# A minibinder interface with a PIN-family toxin component

An arginine projected from a helix of the target, directly after an aspartate, so that opposite charges stood side by side at the binding site. The target was a putative toxin-antitoxin system toxin component of the PIN family, from a Betaproteobacteria bacterium, and the binder was a helical miniprotein of 74 residues. All structures and binding effects described here were computed, and none was observed experimentally.

Target sequence (possibly a single domain of the protein): MRVVVDTNVMVSSFFGGPPRAVIDCWRRGEFTLCVSRPLVDEYVEVLQRLGVRKDLVRELLELWAAGYHVVFADATRPLRVVPADSDDNMLFECAVALKAKTIVTGDRAVRRVQRYMDIDVVTPTEFLKIHAK

Starting binder sequence: GKIKEAEELLEKLIELQEKIKDEELNFIILMVKMALMDGGNEKKIKRVARSLSEFMEENGIEDKEIEELIKELL

A model of the two together, with the target as the first chain:
Amino acid sequence: MRVVVDTNVMVSSFFGGPPRAVIDCWRRGEFTLCVSRPLVDEYVEVLQRLGVRKDLVRELLELWAAGYHVVFADATRPLRVVPADSDDNMLFECAVALKAKTIVTGDRAVRRVQRYMDIDVVTPTEFLKIHAK
Amino acid sequence: GKIKEAEELLEKLIELQEKIKDEELNFIILMVKMALMDGGNEKKIKRVARSLSEFMEENGIEDKEIEELIKELL
Repeated sequence: MRVVVDTNVMVSSFFGGPPRAVIDCWRRGEFTLCVSRPLVDEYVEVLQRLGVRKDLVRELLELWAAGYHVVFADATRPLRVVPADSDDNMLFECAVALKAKTIVTGDRAVRRVQRYMDIDVVTPTEFLKIHAK
Repeated sequence: GKIKEAEELLEKLIELQEKIKDEELNFIILMVKMALMDGGNEKKIKRVARSLSEFMEENGIEDKEIEELIKELL
């Protein structure tokens, strides 16, 4: 299963709760993380500016560079799924390019889309209810 | 922009979260922090304020100070 993770979930995962449980699923290989250049750039920027330990950020980057349960979109096409916010549209652009099934987000503006094409938009808690065994 | 109002909102939201401990409120708090890091980006601040207003209405949360800050940020 291919999943796009919104930056707010990736960043929140370093502080516990359902976001951490979602990323733990990825670390165990339970889904393939979908990323694009803009998405990775945002992850790194926010993690660094919030003062997440450099060794933890480096470990994450090394896993992605090694291809550990991750796929990278080489190119995406512009979309207007969420009017007025290009940062949110990049989640859908990544998901469409890589045929991801799910976008996980903590942002109700993104979650309100619910479904775009065959892509479901869910919160971390909803993701865990669907995919926890 | 309205950096001081967003900073005051952040403080009030942290206090609220100590009481309710709601996962969506955690994300709202994070998104306020991210907007402040982005120089108080007006579009991001307005979007988070709108999301907060909707969150409070859905959960029956009333707080006059937070509601006034939302009005100032919208």

The arginine was target R108, and its neighbor was D107. Binder helix 3 faced this charged region, which also included target D85, D87, D88 and R112. Helix 2 lay along a less charged surface around target N8, V11 and P19, and the loop between the two helices approached target R49 and L50. Each mutant was built on the baseline, meaning the best design up to that point, and compared with it.

## The binding faces of helices 2 and 3

M31→Q/S51→D was predicted to be strongly deleterious. Binder M31 had packed against target D107, which the glutamine only grazed. At position 51 in helix 3, the aspartate still lay against target R108, as the serine had, but brought a negative charge close to D107. Binder F27 also lost contact with target S12. Charge repulsion and looser packing were both plausible costs, and the starting design remained the baseline.

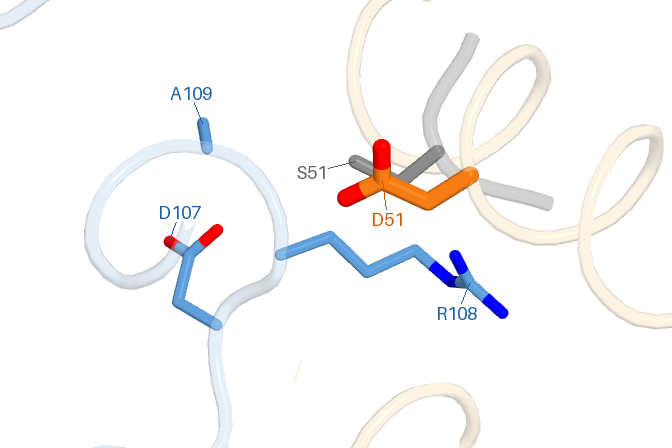
Binder S51→D near target D107, R108 and A109, with the old side chain in gray, the new one in orange and target residues in blue. Each close-up shows one of several predicted models, with close polar atoms joined by dashes; the text counts only contacts that most of the models share.

The E23→V/M34→V mutant scored far below the baseline. In helix 2, binder E23 had rested on target P18 and P19, and M34 on target V46. Valine is short and branched near the backbone, so it may have fallen short of both surfaces. The complex could not be modelled reliably, leaving the new contacts unknown.

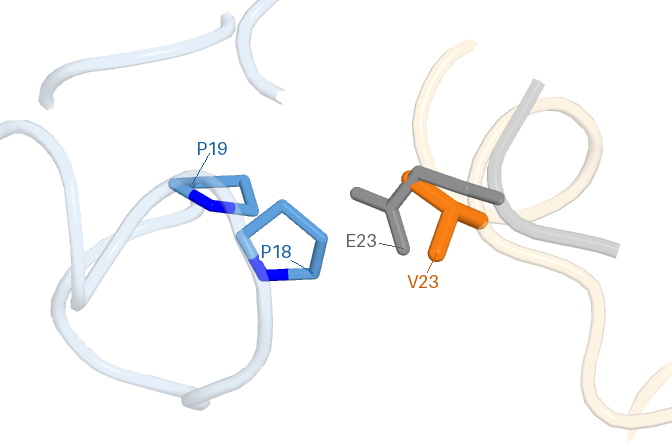
Binder E23→V beside target P18 and P19.

On its own, E54→M was expected to hurt binding severely. This helix 3 glutamate had packed against target R108 and formed a salt bridge with target R112. Methionine offers similar reach without the charge, which suggested that the acidic group mattered beside these arginines, although the mutant gave no dependable binding arrangement to inspect.

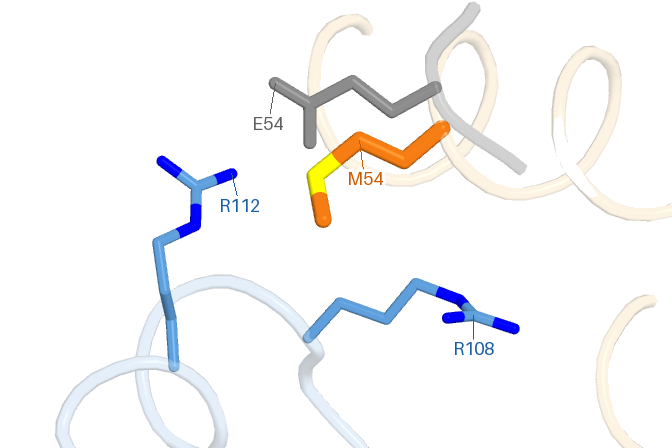
Binder E54→M with target R108 and R112.

## The surface around target G106 and D107

F27→G/E58→D also fell far below the baseline in the predictions. The ring of binder F27, in helix 2, had sat among target N8, V9, S12, P19, G106 and P124, while binder E58, in helix 3, had paired with target R108. Glycine removes the ring and tends to destabilize helices, and aspartate holds its charge on a shorter arm. The binder's placement became uncertain, and neither swap could be singled out.

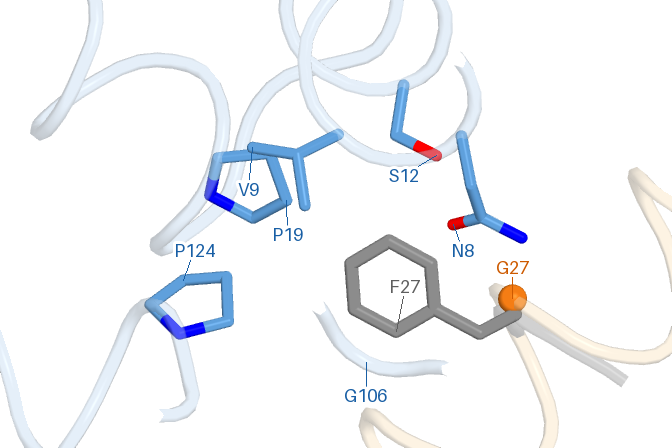
Binder F27→G amid target N8, V9, S12, P19, G106 and P124.

Tested alone, M31→Q was predicted to be deleterious. The glutamine formed a hydrogen bond to target D107 in place of the methionine's packing. That bond may have been a poor trade, since polar groups must give up water to pair at an interface. The penalty was smaller than for M31→Q/S51→D, implying that the aspartate had added a cost of its own in that mutant.

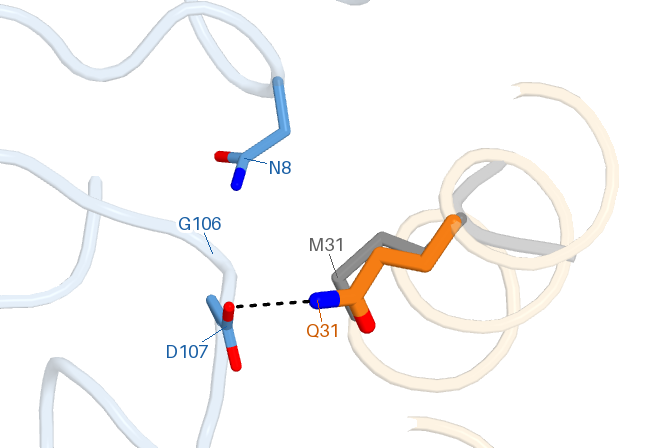
Binder M31→Q near target N8, G106 and D107.

## Charged and aromatic positions across the site

A large loss of binding was predicted for E23→K/M37→K. Binder E23 had lain against target P18 and P19. In the loop, binder M37 had packed on target R49 and L50 and made a backbone hydrogen bond to R49. A lysine there could have been repelled by the arginine, but no trustworthy complex emerged, and the charge reversal at position 23 might equally have contributed.

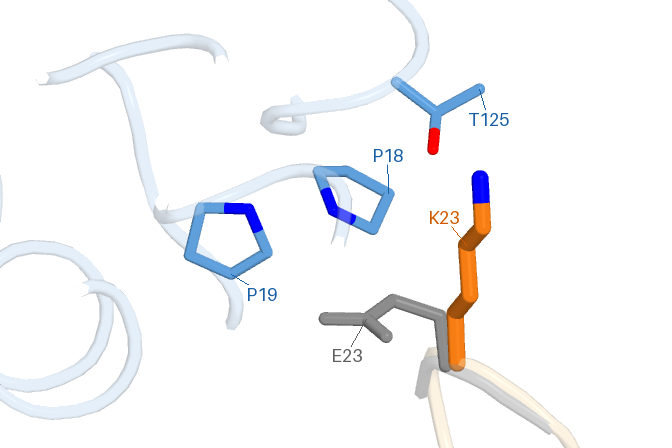
Binder E23→K near target P18, P19 and T125, with the mutant superimposed on the baseline's pose.

S51→E/E58→K was expected to hurt badly. Both binder positions had contacted target R108, S51 by packing and E58 through a salt bridge. The lysine put a positive charge where the arginine's partner had been, while the glutamate, like the earlier aspartate, risked repulsion from target D107. These explanations rested on chemistry alone, because the mutant's position on the target was unresolved.

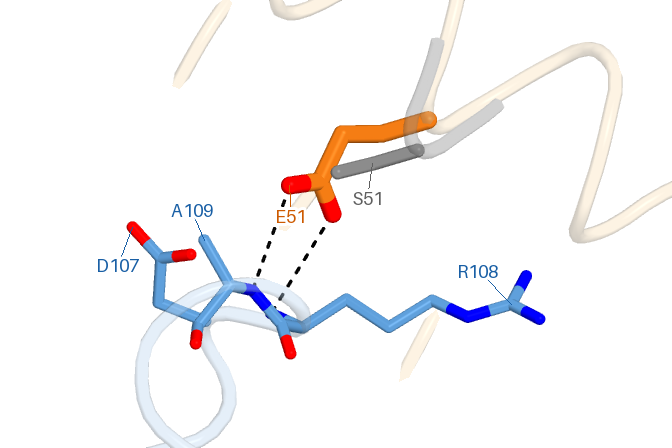
Binder S51→E with target D107, R108 and A109.

The single swap F27→W scored far below the baseline. Tryptophan preserved aromatic character, yet the model found no convincing way to seat the binder. The space that phenylalanine had occupied, between target N8, V9, S12, P19, G106 and P124, was probably too confined for a larger, fused ring system.

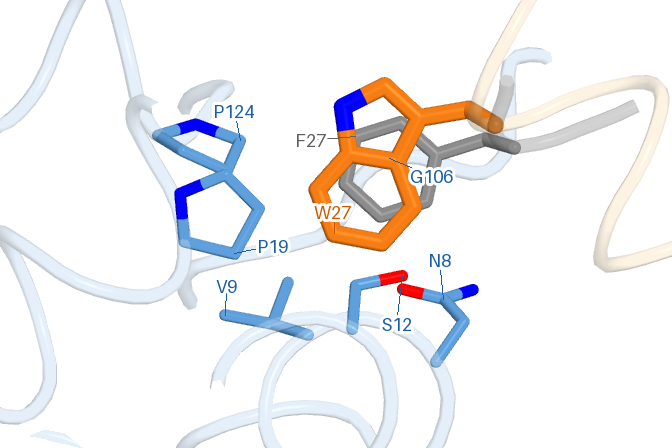
Binder F27→W surrounded by target N8, V9, S12, P19, G106 and P124.

## Helix 2 and its neighbors

For E23→T/M34→N, the predicted effect was strongly deleterious. The threonine hardly reached target P18 and P19, and the asparagine exchanged methionine's packing on target V46 for a hydrogen bond to target R49. Binder D38 gained packing and a salt bridge with R49, and binder L30 shifted from target N8 and V11 to S12. Binder M31 lost its contact with target D107. The new polar interactions apparently did not make up for the disturbed packing along helix 2.

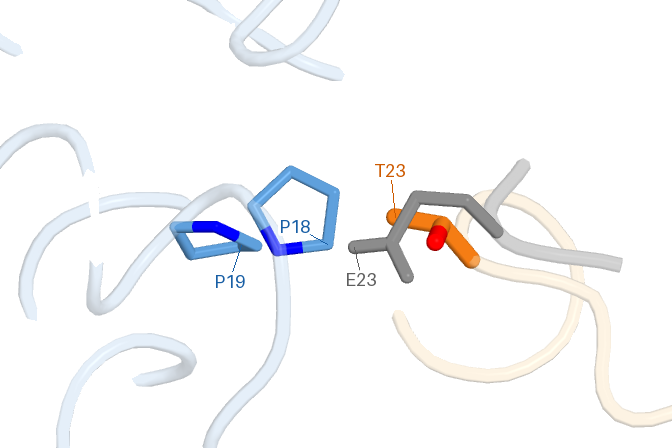
Binder E23→T next to target P18 and P19.

F27→D/M31→Q was likewise expected to hurt greatly. Of the target surface that the phenylalanine had covered, the aspartate retained only G106, and the glutamine merely brushed target N8 and D107. Binder E24 picked up a salt bridge with target R111. The loss exceeded that of M31→Q alone, consistent with a small, charged side chain being poorly suited to the ring's largely nonpolar surroundings.

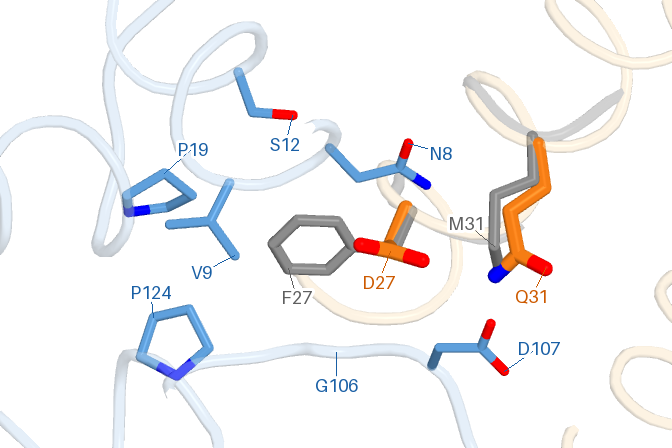
Binder F27→D/M31→Q with target N8, V9, S12, P19, G106, D107 and P124.

The predictions placed E24→A/F27→L far below the baseline. Alanine removed the charge with which binder E24, in helix 2, had paired with target R108. Leucine kept position 27 hydrophobic but lacked the broad, flat face that had reached from target N8 to P124. No reliable arrangement was obtained, and either change could have been responsible.

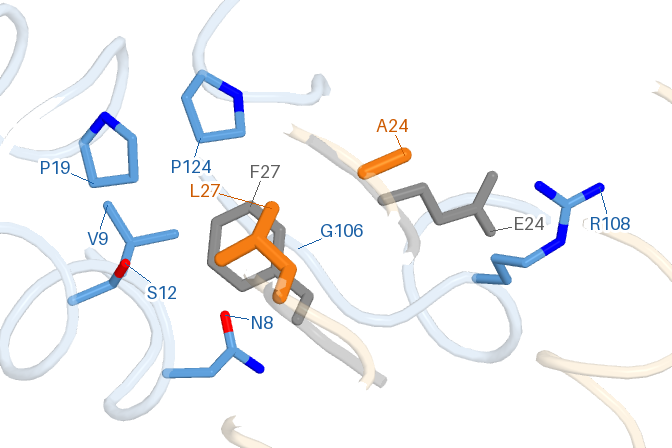
Binder E24→A/F27→L with target N8, V9, S12, P19, G106, R108 and P124.

F27→Y was predicted to be deleterious, though less so than F27→W. The tyrosine still packed against target P19, G106 and P124, but lost N8, V9 and S12. As the two side chains differ only by a hydroxyl group, the site appeared sensitive to even a small polar extension of the ring.

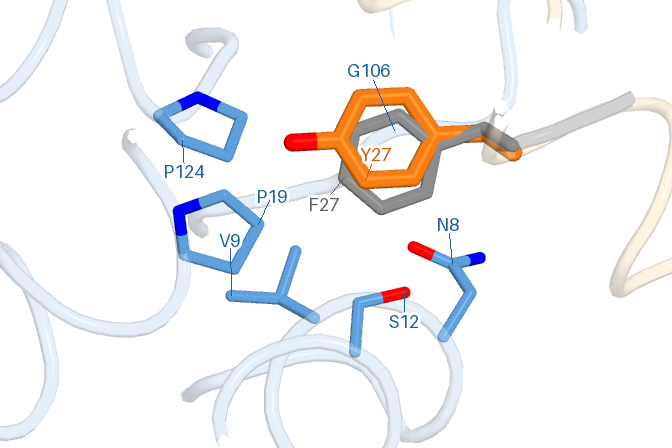
Binder F27→Y among target N8, V9, S12, P19, G106 and P124.

## The charged region around target R108

E24→D/R47→I was expected to hurt substantially. Binder R47, in helix 3, had formed salt bridges with target D85, D88 and D107 and packed against A109. Isoleucine cannot balance that acidic cluster, and the shorter aspartate at binder position 24 may have struggled to reach target R108. The modelled complex was too uncertain to distinguish these possibilities.

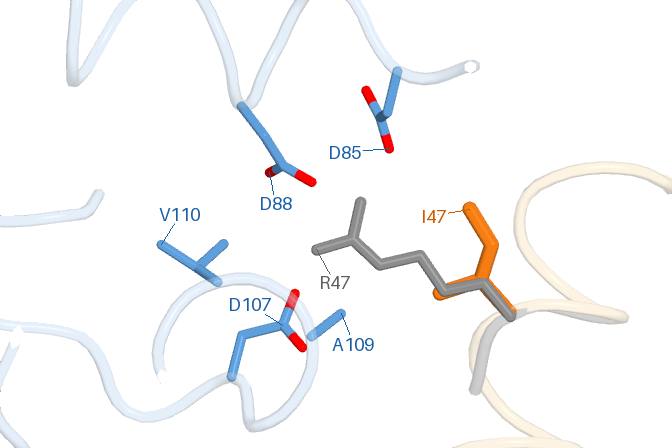
Binder R47→I near target D85, D88, D107, A109 and V110, with the mutant overlaid on the baseline's pose.

E24→Y/F27→V scored far below the baseline, which was still the starting design. Tyrosine could not reproduce the salt bridge from binder E24 to target R108, and valine offered much less surface than the ring that had lain against target P19, G106 and P124. Both changes probably worked against the interface, but there was no credible pose in which to check this.

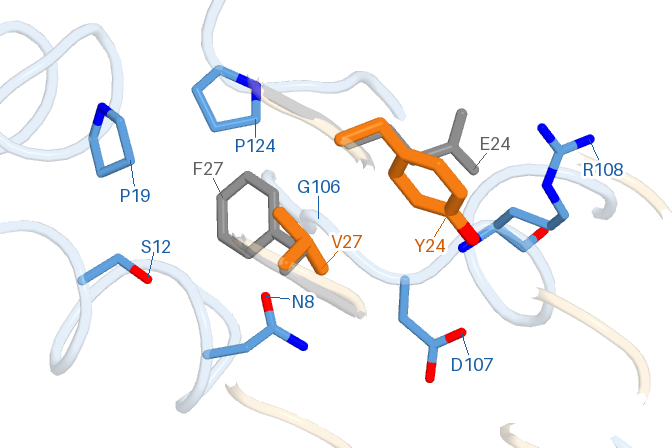
Binder E24→Y/F27→V with target N8, S12, P19, G106, D107, R108 and P124, the mutant being overlaid on the baseline's pose.

## The loop and the adjoining turns of helix 2

M37→I/D38→R was predicted to be beneficial and became the baseline. The isoleucine kept the methionine's packing on target R49 and L50 and the backbone hydrogen bond to R49, while adding contact with target V46. Binder D38 had made no stable contact, whereas the arginine formed salt bridges with target E42 and E45. Nearby, binder L30 gained target S12, and binder M34 gained target T7 and N8. Fuller packing and better charge pairing could both have helped, as neither swap was tested separately.

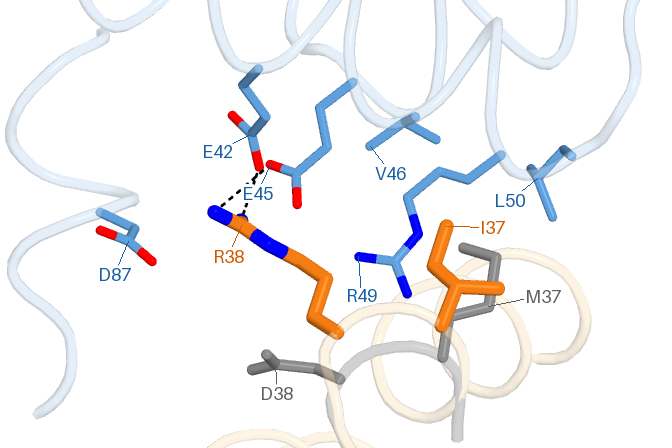
Binder M37→I/D38→R with target E42, E45, V46, R49, L50 and D87.

Added to that design, L30→I scored above the baseline and was carried forward. The isoleucine, in helix 2, retained the leucine's packing on target N8 and V11 but not on S12. The backbone hydrogen bond from binder I37 to target R49 disappeared, as did the salt bridges from binder R38 to target E42 and from binder K44 to target D85. These contact changes did not explain the predicted gain.

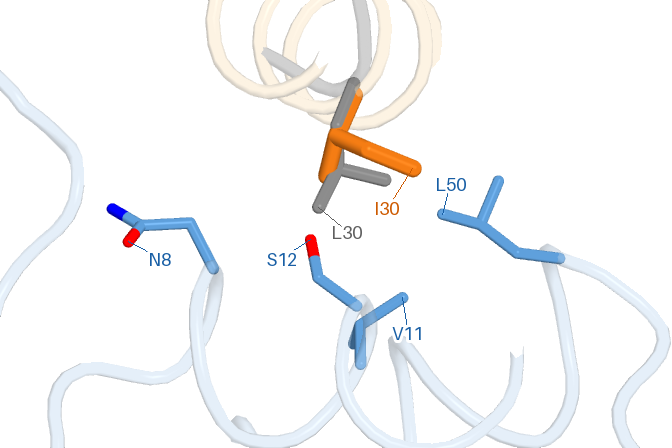
Binder L30→I near target N8, V11, S12 and L50.

M34→I was expected to hurt, and the baseline kept its methionine. The isoleucine still packed on target N8 and V46 but lost T7, and binder I37 lost contact with target V46. Binder R38 regained its salt bridge with target E42 and packed against it, while binder K44 added packing on target D87. The longer, flexible methionine probably filled this space better, in keeping with the poor predictions for the double mutants carrying valine or asparagine here.

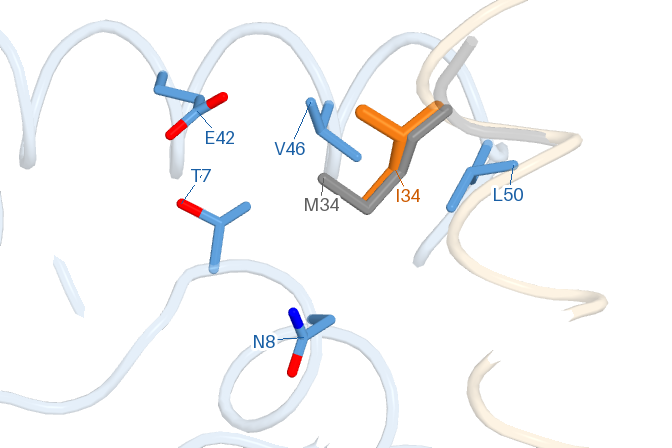
Binder M34→I with target T7, N8, E42, V46 and L50.

## The assembled interface

The best design overall carried L30→I/M37→I/D38→R. It scored far above the starting design, and its interface was predicted with confidence.

Final binder sequence: GKIKEAEELLEKLIELQEKIKDEELNFIIIMVKMALIRGGNEKKIKRVARSLSEFMEENGIEDKEIEELIKELL

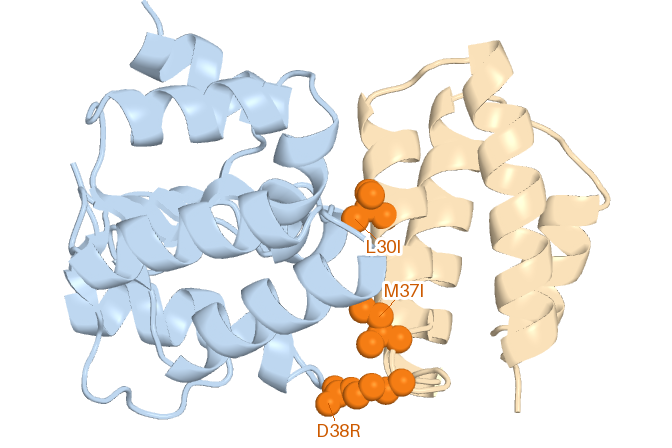
The whole final complex, with the target in pale blue, the binder in pale orange and the side chains that differ from the start as orange spheres.

Along helix 2, the predictions favored close, mostly nonpolar packing. Binder position 27 called for phenylalanine against target N8, V9, S12, P19, G106 and P124, with both tyrosine and tryptophan scoring below it. Isoleucine suited position 30, against target N8 and V11. Methionine was preferred to glutamine at 31, beside target D107, and to isoleucine at 34, against target T7, N8 and V46. At the edges of this surface, binder E23 packed on target P18 and hydrogen-bonded to T125, and binder K33 rested on target L50. In the loop, I37 and R38 were favored as a pair, with the isoleucine covering target V46, R49 and L50 and the arginine pairing with target E45.

Elsewhere, the predictions favored complementary charges. Binder E24 and E58 paired with target R108, E54 with target R112, K44 with target D87, and R47 with target D85, D88 and D107. Among these, only E54 was changed in isolation, so support for the others was less direct. A small, neutral serine suited position 51, between the opposite charges of target D107 and R108. The predictions argued against placing an acid there, removing these salt bridges, altering the phenylalanine, or trading methionine packing for a hydrogen bond.